Editing a nanobody against a BON domain-containing protein

The target is a BON domain-containing protein from Bacteroidota: MGNLKEFVLLFRLPQEDNQLTNERAAKINQQWKKFIALIASQVKLVNVSRLSFEGTIIKSDLSVVHKTVLENGFFVSGNLTMKSETIENVILVAKKCPILLVGGTVEVRQTIPLN

The starting nanobody, numbered sequentially along its chain: AVQLQASGGGFVQPGGSLRLSCAASGFTVRYYAVGWFRQAPGKEREFVSAIGGLFRILYYADSVKGRFTISRDNSKNTVYLQMNSLRAEDTATYYCARAEAPDFFFGSPDFPYLVWGQGTQVTVSS

Structure prediction before any mutation:
């Protein structure tokens, strides 16, 4: 069990209004459940979270803006933390993420433990 | 303050049409599922239609499919219900409501709607 590392998969969705049919949405939701179950069945899942599309930004001058950060038309919609020996294995898992089917993205980052 | 304001109800003959409006304030309507529900006197509140979140997923109760059309105007932060071919059994108080969990798969009639507007009366009678 040596050399397990921890990785965050950061999920982003496009801000643009893209329509899905009920049928396609149901299929993607089923794939999402399978994706989470696959990671969990391998005892590698640490945590998964969905985030509100509403958000709040506190700026350095302590002012408060009620919005989310938008980068190149994308905003963070959730995250998943998992363990793996290598980033290459995490990338293979991330390529199966259903968020890619709706124009979303997955950013893979290794966490750095605090002692 | 999160608020929903339903309007556009009235008296109409069978076969007629009405358009209901649900104006939202305090939140961005396109990030949430917004649904229409109705309640006739002595009956339970029932689902009519919903438009779901970022991906505009459309839901209709079987009793209204083909007759009612839900839509959304993001610039006015408003959801509409166009009701055509109205029948006596459509007589009810109509409410709009917001689901609390914004996600690209919400809007299902089984998901909790926790923020409610005041109702608007629709009466279909000869």

Every structure and binding outcome here comes from prediction, and none has been measured.

In round 1, the R56→N + A101→D + F106→L variant is predicted to be a far weaker binder than the starting design, our baseline. R56 in CDR2 had rested against target D17 and Q19 and hydrogen bonded to Q19, while neither CDR3 residue had a steady partner. The variant cannot be placed reliably on the target, so we cannot tell which edit does the harm, and none is kept.

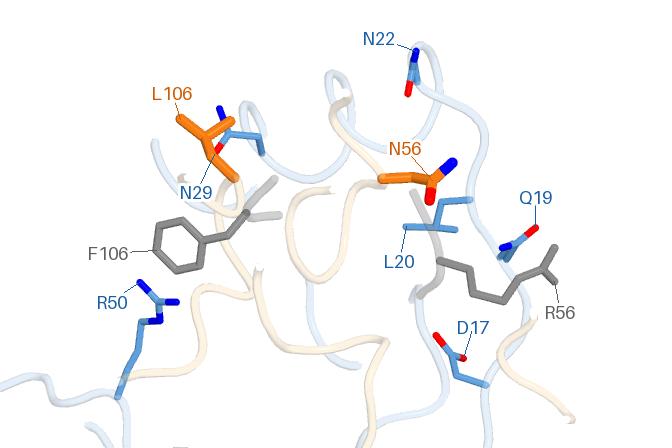
F106→L and R56→N near target D17, Q19, N29 and R50, with old side chains gray, new ones orange and target residues blue. Dashes in these pictures mark polar contacts in a single prediction; the discussion ignores those that don't recur across predictions.

In round 2, T28→K renders the binder much less potent in the prediction. T28 in CDR1 had hydrogen bonded to target E54 through its backbone. A lysine beside a glutamate sounds attractive and could in principle keep that bond, yet no convincing complex forms. The contacts do not explain why, and threonine stays.

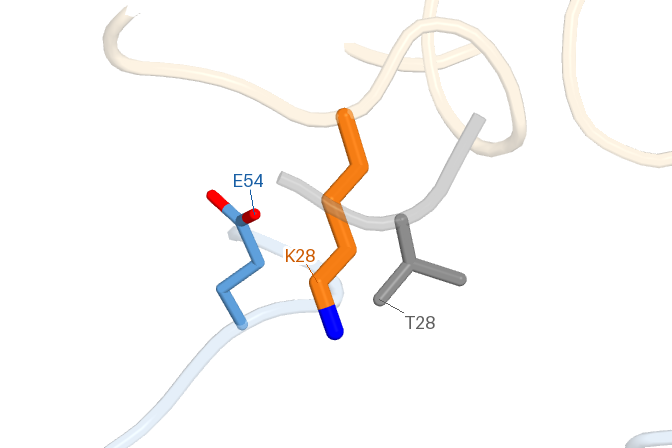
T28→K beside target E54.

The computed outcome of F105→M in round 3 is no real change in binding. The phenylalanine lay against target N29, whereas methionine reaches target L13 and W32. These are reasonable neighbors for a flexible hydrophobic chain, but the exchange brings no evident advantage, and the baseline keeps F105.

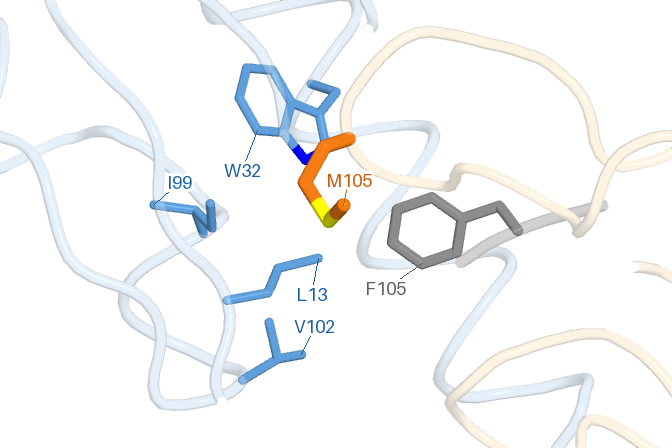
F105→M near target L13, W32, I99 and V102, with the old binder laid onto the new pose.

Round 4's R56→L + F105→E variant is modelled as a far weaker binder than the baseline. Leucine cannot make the arginine's side-chain hydrogen bond to target Q19, and glutamate puts a charge where a ring had met target N29. Either could be costly, but without a trustworthy pose that remains a guess. Both edits are dropped.

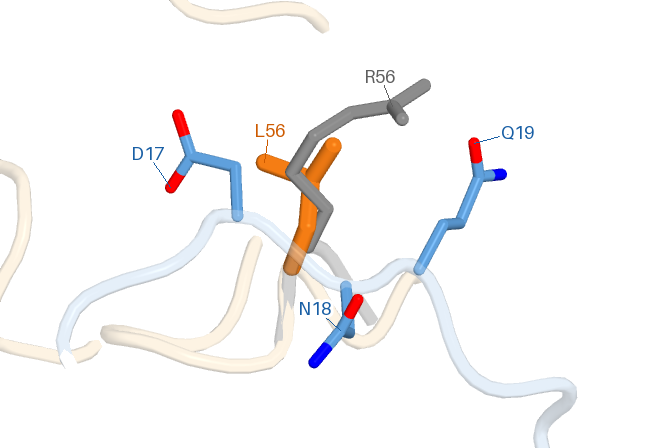
R56→L near target D17, N18 and Q19.

In round 5, R30→T + Y32→W + R56→T is predicted to leave the binder much less potent. R30 had hydrogen bonded to the backbone of target Q15, Y32 had leaned on target E54, and R56 had covered target D17 and Q19. Shortening both arginines may loosen the hold on that target loop, though the variant's placement is too uncertain to check. The baseline stands.

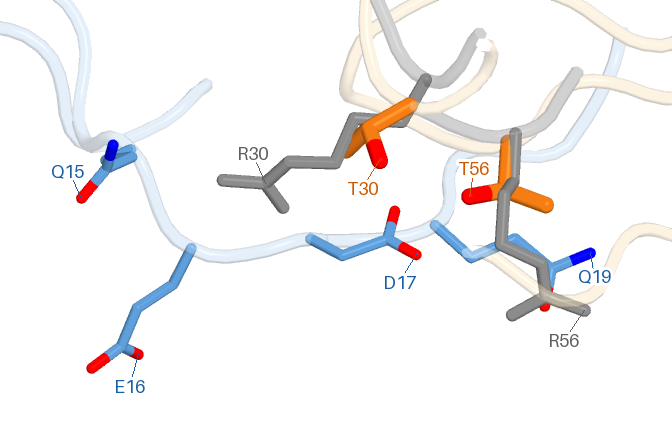
R56→T and R30→T near target Q15, E16, D17 and Q19, with the variant laid onto the earlier pose.

The predicted outcome of F55→P + R56→Y + G107→L in round 6 is a gain in binding. P55 keeps the phenylalanine's contacts with target N18, L20 and V102, but gives up L13 and a backbone hydrogen bond to L20. Y56 now pairs its backbone with those of target N18 and L20 while lying along D17 to Q19. L107 reaches target A25, where glycine had no steady contact, and binder L58 picks up target Q19. Proline may stiffen CDR2 in a shape that suits backbone pairing, but no edit can be credited alone. All three enter the baseline.

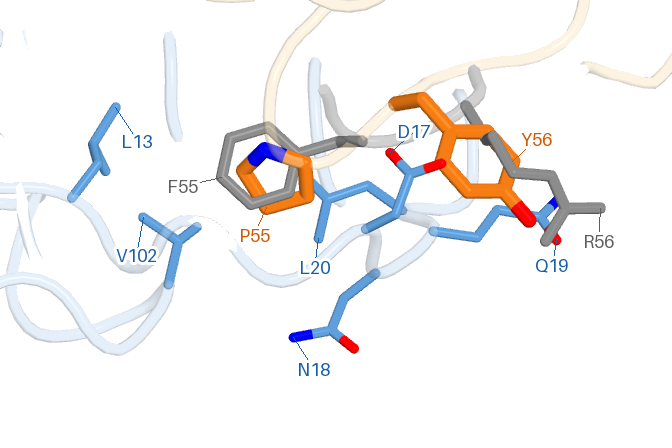
R56→Y and F55→P near target L13, D17 to L20, and V102.

In round 7, the F106→T variant is a stronger predicted binder than the baseline. F106 had no consistent partner, and threonine only grazes target N29 and R50. More happens in CDR1: Y31 hydrogen bonds to target Q15 and touches target T68, and Y32 hydrogen bonds to target E54. Binder I57 meanwhile leaves target N22. The benefit is probably indirect, perhaps because a smaller, polar residue lets the loops settle differently. T106 is carried forward.

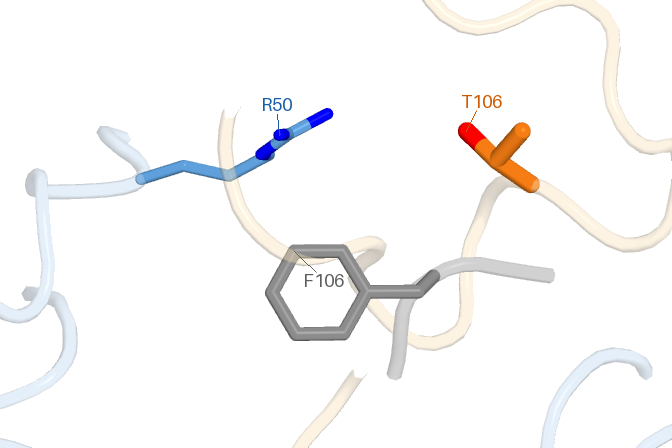
F106→T near target R50, with the old binder laid onto the new pose.

In round 8, Y31→N renders the modelled binder far less potent. The tyrosine had spread across target F53, E54, T68 and F75 and hydrogen bonded to Q15. Asparagine finds hydrogen bonds to target E54 and the F53 backbone, but no longer reaches Q15, T68 or F75, and binder Y32 loses its bond to E54. New polar contacts apparently cannot replace the ring's reach and surface, so Y31 stays.

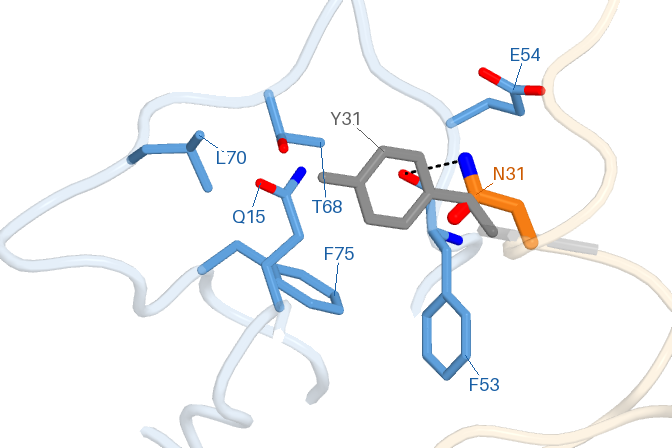
Y31→N among target Q15, F53, E54, T68 and F75.

The outcome of L54→T in round 9 is a predicted loss of binding. Leucine sat against the rings of target F53 and F75. Threonine keeps F53 and finds target L13 but leaves F75, and binder Y31 loses target Q15, T68 and F75. Binder R30 adds hydrogen bonds to the target backbone at P14 and E16, evidently without compensating. This aromatic patch seems to prefer the larger, greasier leucine, which is retained.

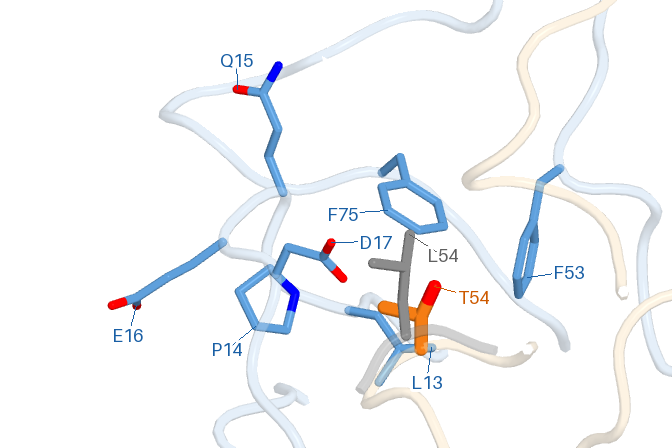
L54→T near target L13, P14, E16, F53 and F75.

Round 10's L54→T + F105→M + S108→T variant is expected to bind more weakly than the baseline. T54 trades target F53 and F75 for L13. F105 had by now settled against target W32 and I36, whereas methionine merely brushes N29, and binder position 108 has no steady contact before or after. Binder Y31 again loses target Q15 and T68. Given round 9, T54 is the natural suspect, though the other edits may contribute. None is kept.

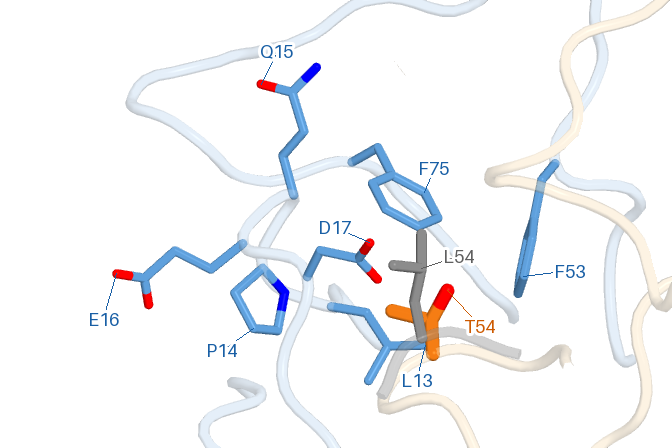
L54→T with target L13 to D17, F53 and F75.

In round 11, F27→N + Y31→S + L54→H makes the binder far less potent by prediction. F27 only skimmed target E54, but Y31 and L54 both covered target F53 and F75. There is no dependable pose to inspect, although putting more polar residues against those rings plausibly repeats the trouble of rounds 8 and 9. The baseline is unchanged.

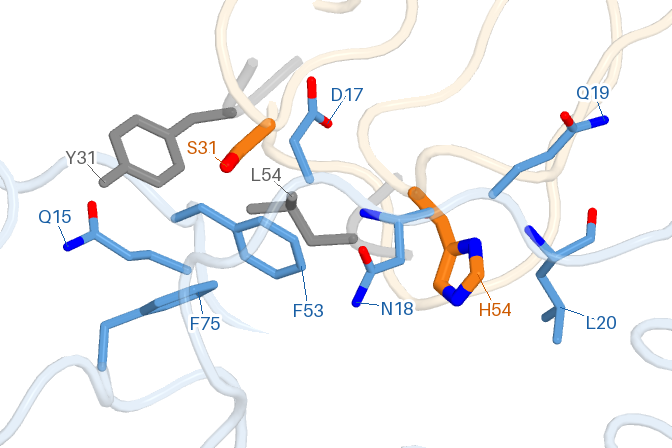
L54→H and Y31→S near target Q15, F53 and F75, with the variant laid onto the earlier pose.

The computed outcome of I57→V + F105→M in round 12 is a gain in binding. Valine touches target N22, where isoleucine had met L20 and A25. Methionine keeps target W32 and exchanges I36 for V48 and R50. Nearby, binder P102 gains target F53 and binder F104 gains target F11, while Y56 adds a hydrogen bond to target Q19 and CDR1 sheds some contacts. Methionine alone made no difference in round 3, so the gain may come from valine, from the pair, or from the altered surroundings. Both edits join the baseline.

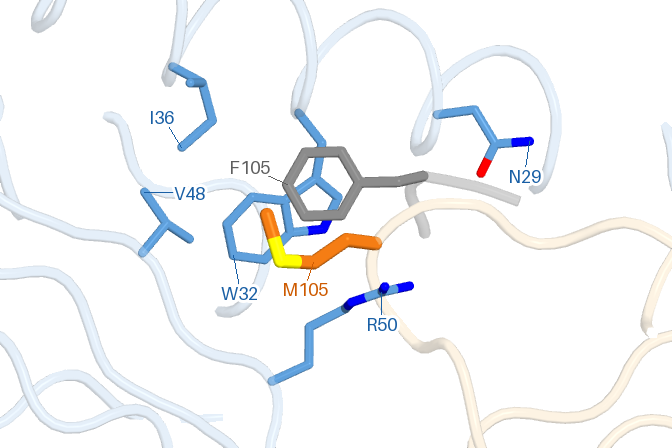
F105→M near target N29, W32, I36, V48 and R50.

In round 13, the Y31→F + Y56→R + F104→W variant is predicted to bind far more weakly than the baseline. F31 still lies on target F53 and E54 and adds F75. R56 preserves the backbone pairing and even forms a salt bridge with target D17. F104 had nestled among target F11, L13, W32, R50, F53, S77 and I99, and tryptophan keeps most of these but loses F11 and a backbone hydrogen bond to W32. Binder R30 and L54 also lose contacts with target Q15. The larger ring may fit the pocket poorly, but these modest changes do not fully explain so large a drop. All three edits are discarded.

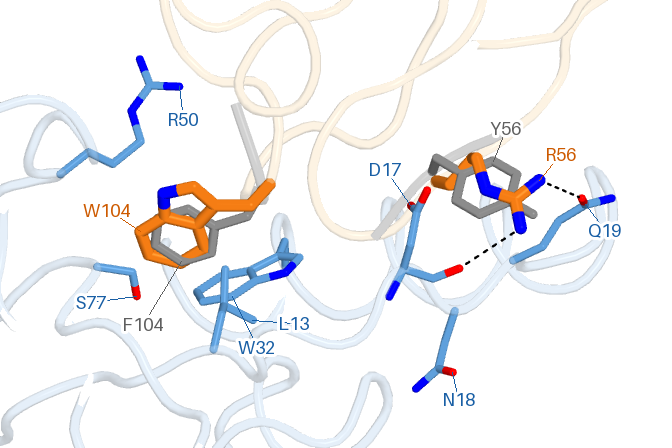
F104→W and Y56→R near target L13, D17, Q19, W32, R50 and S77.

In round 14, Y31→M + V57→F is computed to render the binder much less potent. Methionine removes the ring that lay on target F53 and E54, and phenylalanine adds bulk where valine met target N22. Lost aromatic packing and crowding are both plausible, but the complex is too uncertain to distinguish them. Neither edit is adopted.

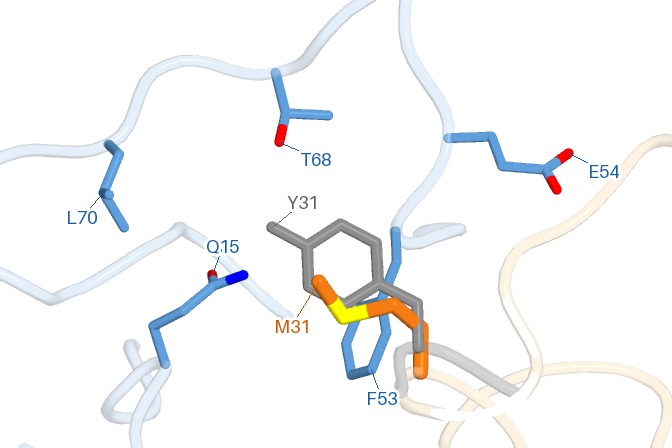
Y31→M near target Q15, F53, E54, T68 and L70.

The predicted outcome of Y59→H in round 15 is a loss of binding. Both side chains make only glancing contact with target N22, so the local picture explains little. Elsewhere, binder Y56 and L107 lose hydrogen bonds to target Q19 and N29 respectively, and M105 leaves target V48, although Y31 regains target T68 and F75. The tyrosine may help position the loops, and it stays.

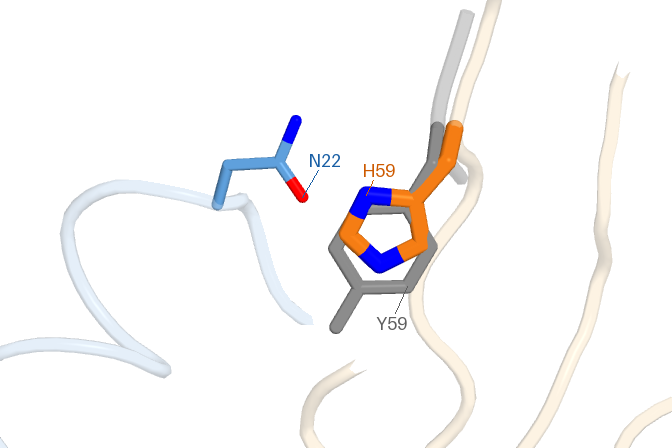
Y59→H beside target N22.

The best design is the round 12 baseline, carrying F55→P + R56→Y + I57→V + F105→M + F106→T + G107→L. Its interface is confidently modelled, and it is predicted to bind far better than the start.

Its sequence is: AVQLQASGGGFVQPGGSLRLSCAASGFTVRYYAVGWFRQAPGKEREFVSAIGGLPYVLYYADSVKGRFTISRDNSKNTVYLQMNSLRAEDTATYYCARAEAPDFMTLSPDFPYLVWGQGTQVTVSS

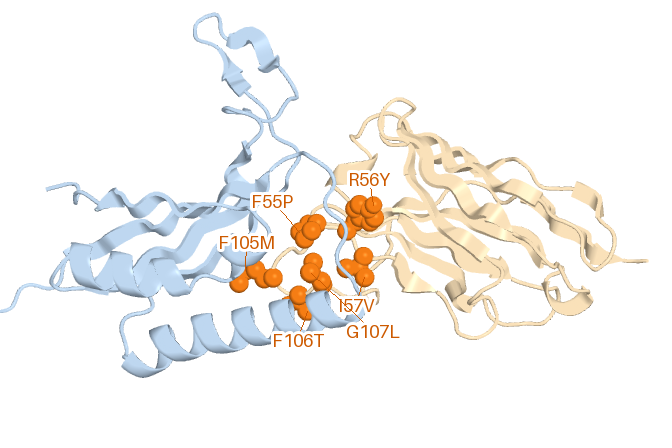
The final complex, with the target pale blue, the binder pale orange and side chains that differ from the start as orange spheres.

Against this target, the predictions favor hydrophobic cover for target F53 and F75, supplied by tyrosine at binder position 31 and leucine at 54. Along target D17 to L20 they favor backbone pairing, seen with binder P55 and Y56, followed by a compact aliphatic residue at 57. In CDR3 they favor phenylalanine at 104 in the pocket around target F11 and W32, a hydrophobic residue at 105 and a small polar one at 106, with L107 against target A25. Several of these preferences rest on combined edits. The salt bridges from binder R72 to target D17 and from binder D103 to target R50 appear in both the starting and final models, though neither residue is ever edited.

The predictions argue against smaller or more polar residues at binder positions 31 and 54, lysine at 28 and histidine at 59, and, less certainly, extra bulk at 57 or 104 and a charge at 105. They give little reward for a new hydrogen bond or salt bridge when established packing is lost along the way.